Mutating a nanobody against ribosomal protein L22

The target was 60S ribosomal protein L22 from a Candidatus Helarchaeota archaeon: MAEDSERDVSVSYVIDADHLTWVEDRLVDELGTFVEERLPAGSVVDRSGKNVLIGFTENRINKRQLKTFLKKFLHKFEIKEKFRVISTADEEFKIQKRKGLDFREL

The starting nanobody, numbered sequentially rather than by an antibody scheme, was: QVQLQESGGGSVQAGGSLKLSCAASGRTSRFASMGWFRQAPGQDREFVATILARGNPDYADSVKGRFTISRDNAKNTGYLQMNSLKPEDTAVYYCAASRLFYPRGRSDYDYWGQGTQVTVSS

All structures and changes in binding described here were predicted, not measured.

The first candidate was R54A in CDR2, where arginine formed a salt bridge with target E36 and a backbone hydrogen bond to target D46. Carrying R54A, the binder was predicted to bind like the starting design, which remained the parent sequence. Alanine made little contact, while binder R27 gained a salt bridge to target E92, possibly offsetting the loss.

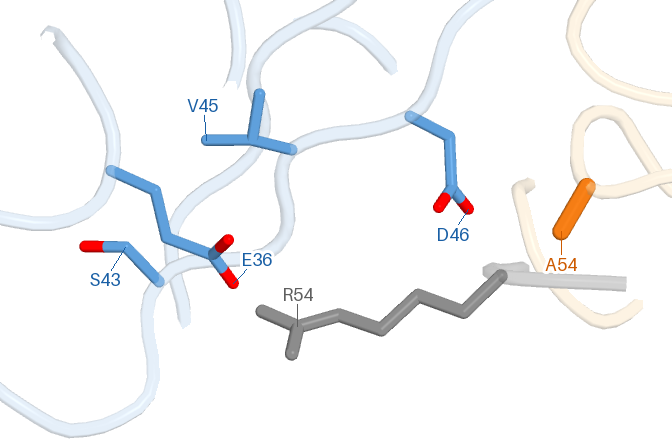
R54A near target E36 and D46, with the old side chain gray, the new one orange and target residues blue. Here and below, any dashes link polar atoms that lie close in one sampled model; the text goes by what most predictions agree on, which may be fewer bonds.

R54L/F101Q changed the same arginine along with CDR3's F101, which paired backbones with target V9 and lay against a patch including V11, V44 and L53. The pair was predicted to be strongly detrimental to binding. No reliable binding pose emerged, perhaps because polar glutamine suited that largely hydrophobic patch poorly.

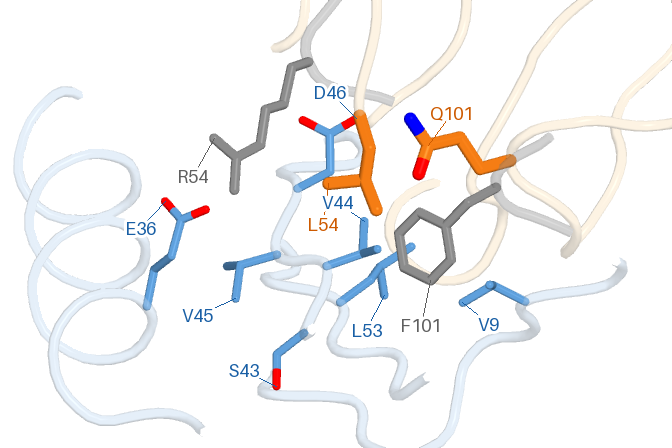
R54L/F101Q laid onto the parent pose, near target V9, E36, V44 and L53.

S29K/L100N replaced a CDR1 serine that grazed target V14, N51 and L53, and a CDR3 leucine resting on target D8 and S10. Binding was expected to increase, and this became the parent sequence. K29 lay against target V14 and N51 and formed salt bridges with D16 and E92, while binder N100 hydrogen-bonded to target D8. Both plausibly suited their acidic neighbors, though neither was tested alone.

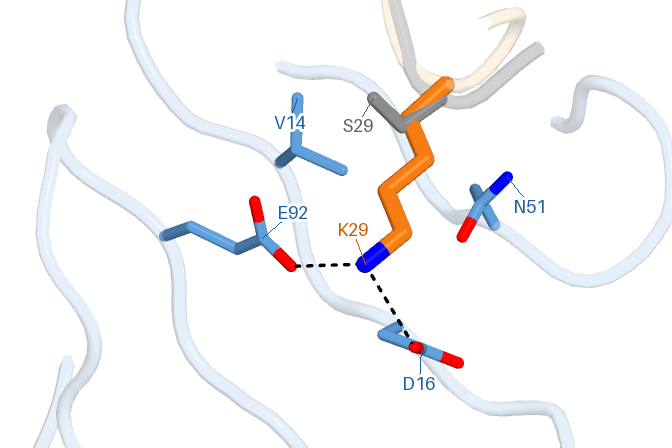
S29K with target V14, D16, N51 and E92.

F101N/R104Y altered the phenylalanine on the hydrophobic patch and a CDR3 arginine that touched target R7. In silico, affinity declined sharply. The binder could not be placed with confidence, and a small polar amide seemed a poor substitute for the ring, although R104Y may have contributed.

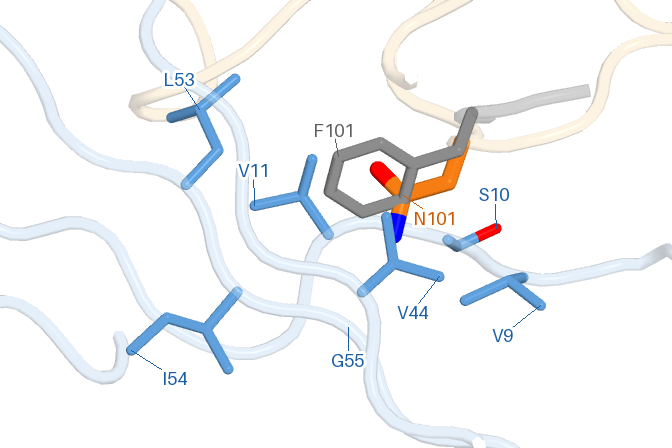
F101N laid onto the parent pose, near target V9, V11, V44 and L53.

A53N/Y102Q changed a CDR2 alanine lightly touching target V44 and D46, and a CDR3 tyrosine packed against target R7 and V9. The predicted strength of binding shrank. N53 reached target S48, but Q102 only brushed target R7, and the binder lost its hydrogen bonds to S48 and its salt bridge to E36. Either crowding in CDR2 or lost aromatic packing could have been responsible.

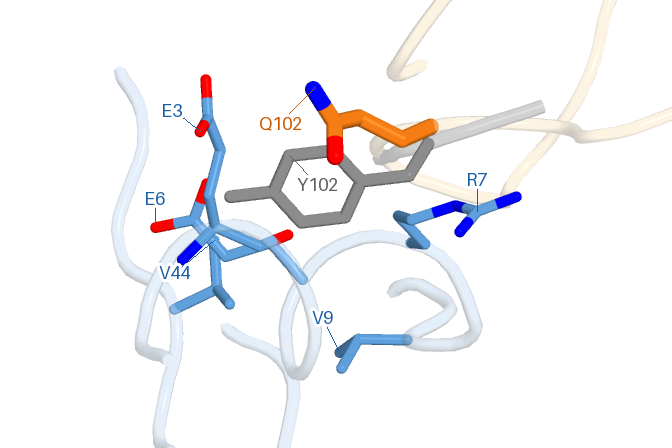
Y102Q with target R7, V9 and V44.

N56R replaced a CDR2 asparagine that had no lasting target contact. Upon this mutation, the complex was predicted to form more readily, and N56R joined the parent sequence. The arginine made a salt bridge with target E6, suggesting that a long, positive side chain could engage the target's acidic N-terminal segment.

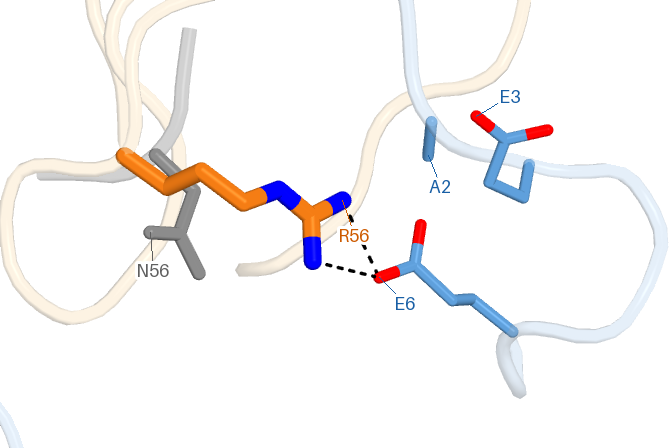
N56R with target A2, E3 and E6.

A32L/F101Y enlarged a CDR1 alanine that skimmed target V11, D46 and L53, and added a hydroxyl to the ring on the hydrophobic patch. Carrying both, the binder was predicted to bind far worse than the parent sequence. No dependable pose was found. Both residues bordered the same patch, which may have lacked room for either addition.

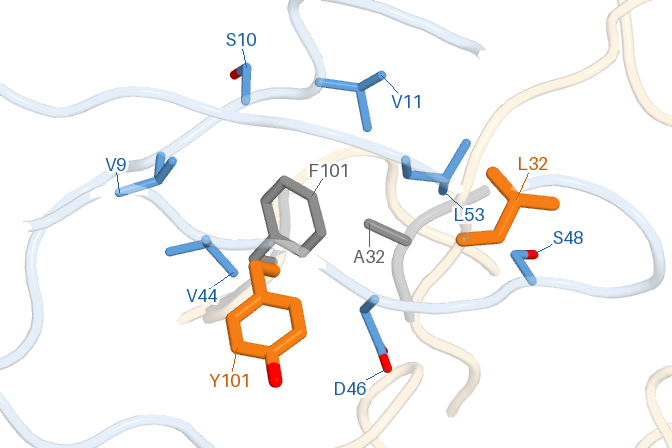
A32L/F101Y laid onto the parent pose, near target V11, D46 and L53.

K29Y/L52N replaced the lysine bridging target D16 and E92 and a CDR2 leucine resting on target A2. Applied to this binder, the pair was predicted to be highly detrimental. Y29 kept the packing and hydrogen-bonded to target E92, but could form no salt bridges, and N52 held no steady contact. Lost charge pairing was a likely cause, inseparable here from the loss of the leucine.

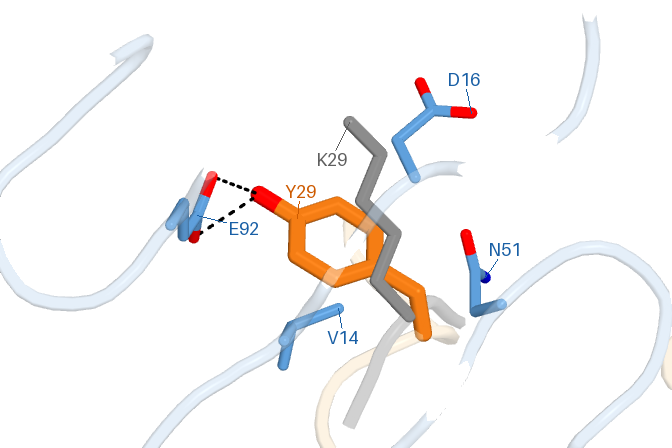
K29Y with target V14, D16, N51 and E92.

R54K returned to the CDR2 arginine that engaged target E36 and D46. Binding was expected to increase, and the mutation was carried forward. Lysine kept both interactions and added a hydrogen bond to the backbone of target V45. Since alanine had matched arginine, the gain probably reflected lysine's particular fit more than charge alone.

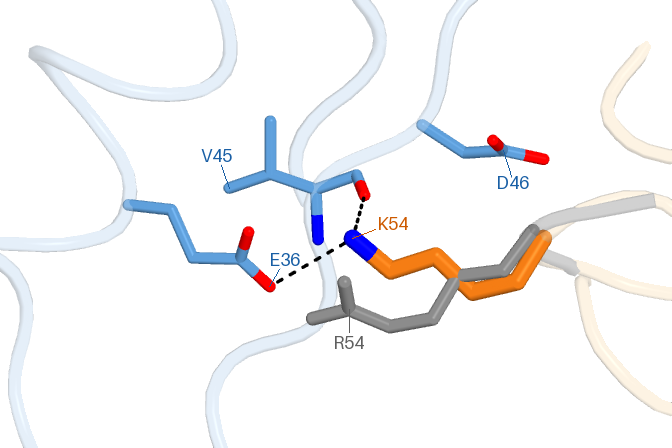
R54K with target E36, V45 and D46.

T50S trimmed a CDR2 threonine in glancing contact with target M1. Computed affinity was on par with the parent sequence, which was retained. Serine touched M1 just as lightly, so the missing methyl group apparently mattered little.

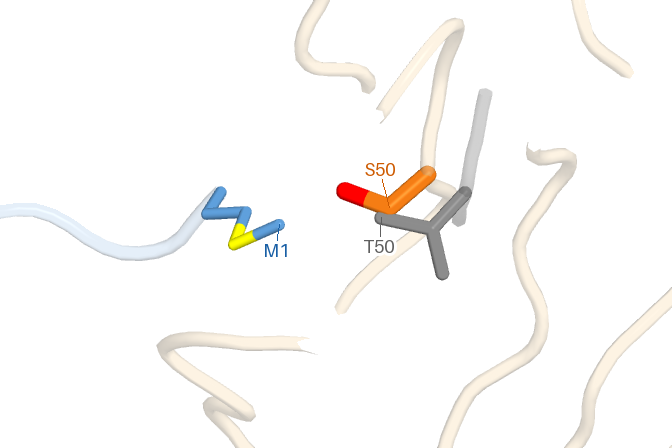
T50S with target M1.

F101L changed only the CDR3 phenylalanine on the hydrophobic patch. The predicted strength of binding fell steeply. Leucine kept the backbone pairing and the packing against target V9, V11 and V44, but no longer packed against S10, D46, L53, I54 or G55. Hydrophobicity alone thus seemed insufficient without the broad ring to cover the patch.

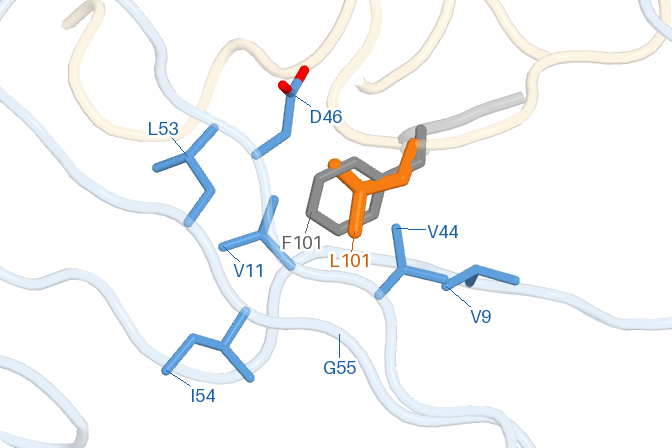
F101L with target V9, V11, V44, L53, I54 and G55.

T50Q put a longer side chain in place of the threonine beside target M1. The complex was predicted to form less readily. Glutamine found no stable partner, binder F47 left target M1, and binder K54 lost its bonds to target E36 and V45. The extra length may have disturbed neighboring residues.

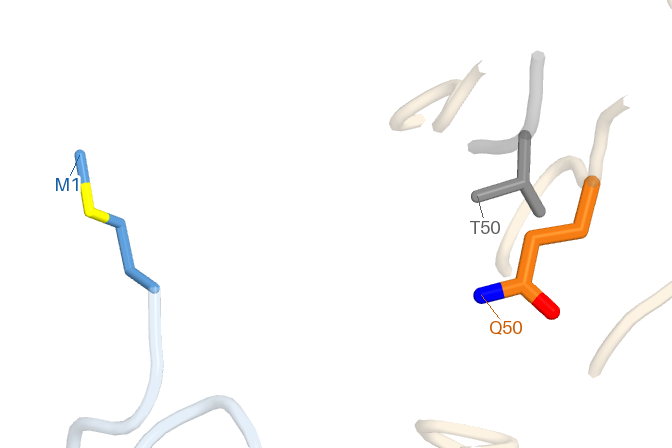
T50Q with target M1.

N100W/F101V replaced the CDR3 asparagine bonded to target D8 and the adjacent phenylalanine on the patch. This candidate was predicted to bind much worse than the parent sequence. Its placement was uncertain. Valine presumably covered even less of the patch than leucine, while the tryptophan's effect could not be separated.

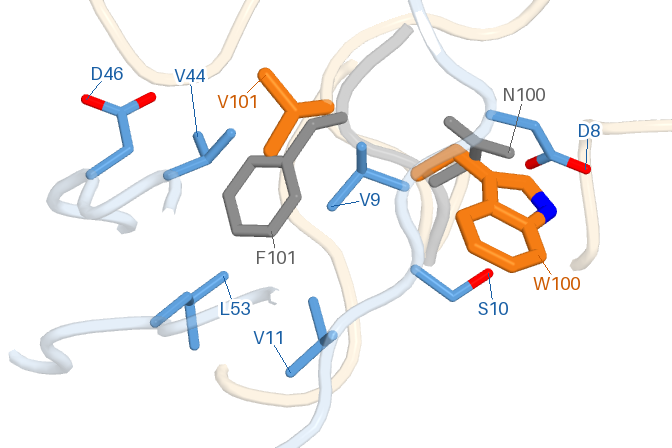
N100W/F101V laid onto the parent pose, near target D8, V9, V11 and V44.

Y102I/R106K changed two CDR3 residues, a tyrosine by then resting on target E6 and an arginine grazing target M1. Together they were predicted to be very detrimental to binding. I102 scarcely reached E6, K106 had no steady contact, and the pose shifted, costing CDR1 contacts with target V14, S48 and N51. One or both original residues may have helped orient the binder.

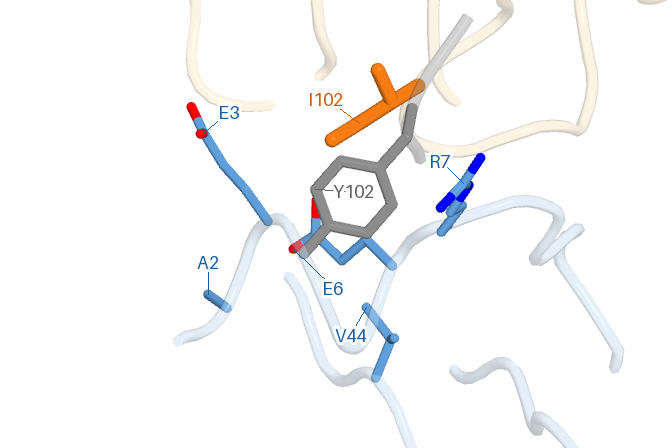
Y102I with target E6, R7 and V44.

R30L/Y102H replaced that tyrosine and a CDR1 arginine that lay against target V14 and hydrogen-bonded to the backbone of target V11 and E91. In silico, affinity dropped far below that of the parent sequence. L30 made only faint contacts, H102 hydrogen-bonded to target E6, and binder F47 and D58 lost hold of target M1. These mixed changes singled out no cause.

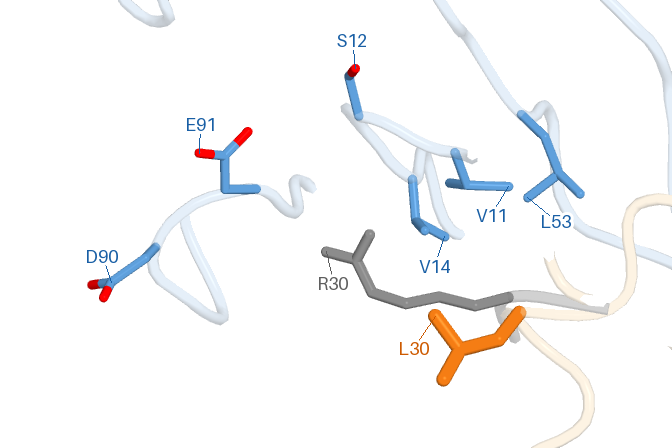
R30L with target V11, V14 and E91.

R30N/F31R changed the same arginine and its CDR1 neighbor, whose backbone hydrogen-bonded to target S48. Binding was expected to increase, and this became the parent sequence. N30 packed against target V11, R31 kept the backbone bond, and binder framework residue R71 traded its hydrogen bond to target S48 for a salt bridge with D46. The benefit may therefore have been indirect, and neither mutation could be credited alone.

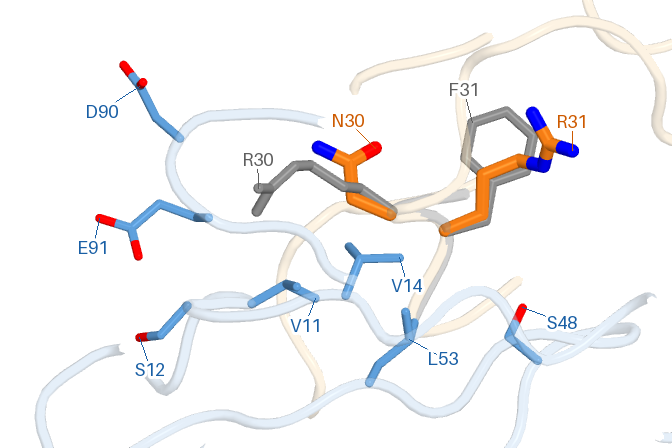
R30N/F31R with target V11, V14 and S48.

L52I/R106L altered a CDR2 leucine in light contact with target M1, A2 and D46, and the CDR3 arginine near target M1. The modelled strength of binding shrank greatly. Both new residues remained peripheral, yet binder K29 lost target V14, D16 and N51 and moved against V11. That rearrangement may have mattered, but the local contacts did not explain it.

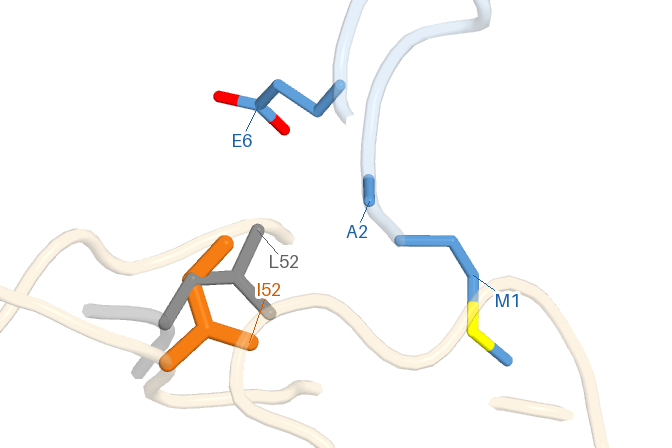
L52I with target M1, A2 and E6.

R56K exchanged the CDR2 arginine paired with target E6 for lysine. Upon R56K, the complex was predicted to form less readily. Lysine held no steady contact, and binder P103 and R104 lost hydrogen bonds to the backbone of target A2 and D4. Charge alone apparently could not replace arginine's reach and broad guanidinium group.

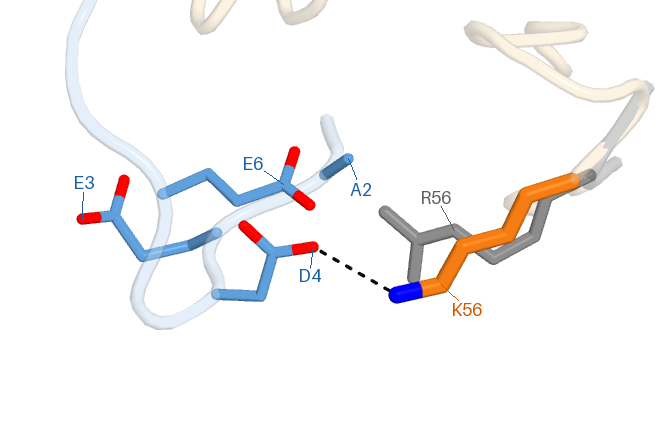
R56K with target A2, D4 and E6.

The best design carried S29K/R30N/F31R/R54K/N56R/L100N and was predicted to bind far better than the start, with a confidently modelled interface: QVQLQESGGGSVQAGGSLKLSCAASGRTKNRASMGWFRQAPGQDREFVATILAKGRPDYADSVKGRFTISRDNAKNTGYLQMNSLKPEDTAVYYCAASRNFYPRGRSDYDYWGQGTQVTVSS

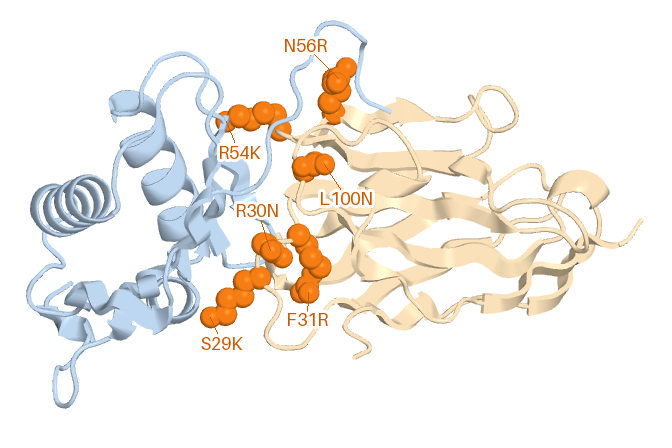
The final complex, with the target pale blue, the binder pale orange and side chains differing from the start as orange spheres.

Overall, the predictions favored a binder with a hydrophobic center and positive charges around it. The center was phenylalanine at binder position 101, covering the target patch around V9, V11, V44 and L53, with the backbones of binder R99 and F101 paired to target V11 and V9. Around it, they favored lysine at 29 for target D16 and E92, lysine at 54 for target E36 and V45, and arginine at 56 for target E6. Lysine and arginine were not interchangeable at 54 or 56. Binder K29 with N100, and N30 with R31, were supported only as pairs.

The predictions disfavored every candidate that replaced binder F101, even with leucine alone, as well as glutamine at 50 and lysine at 56. Candidates replacing binder K29, L52, Y102 or R106 also fared poorly, though always with a second mutation, so the case for preserving those residues was less direct.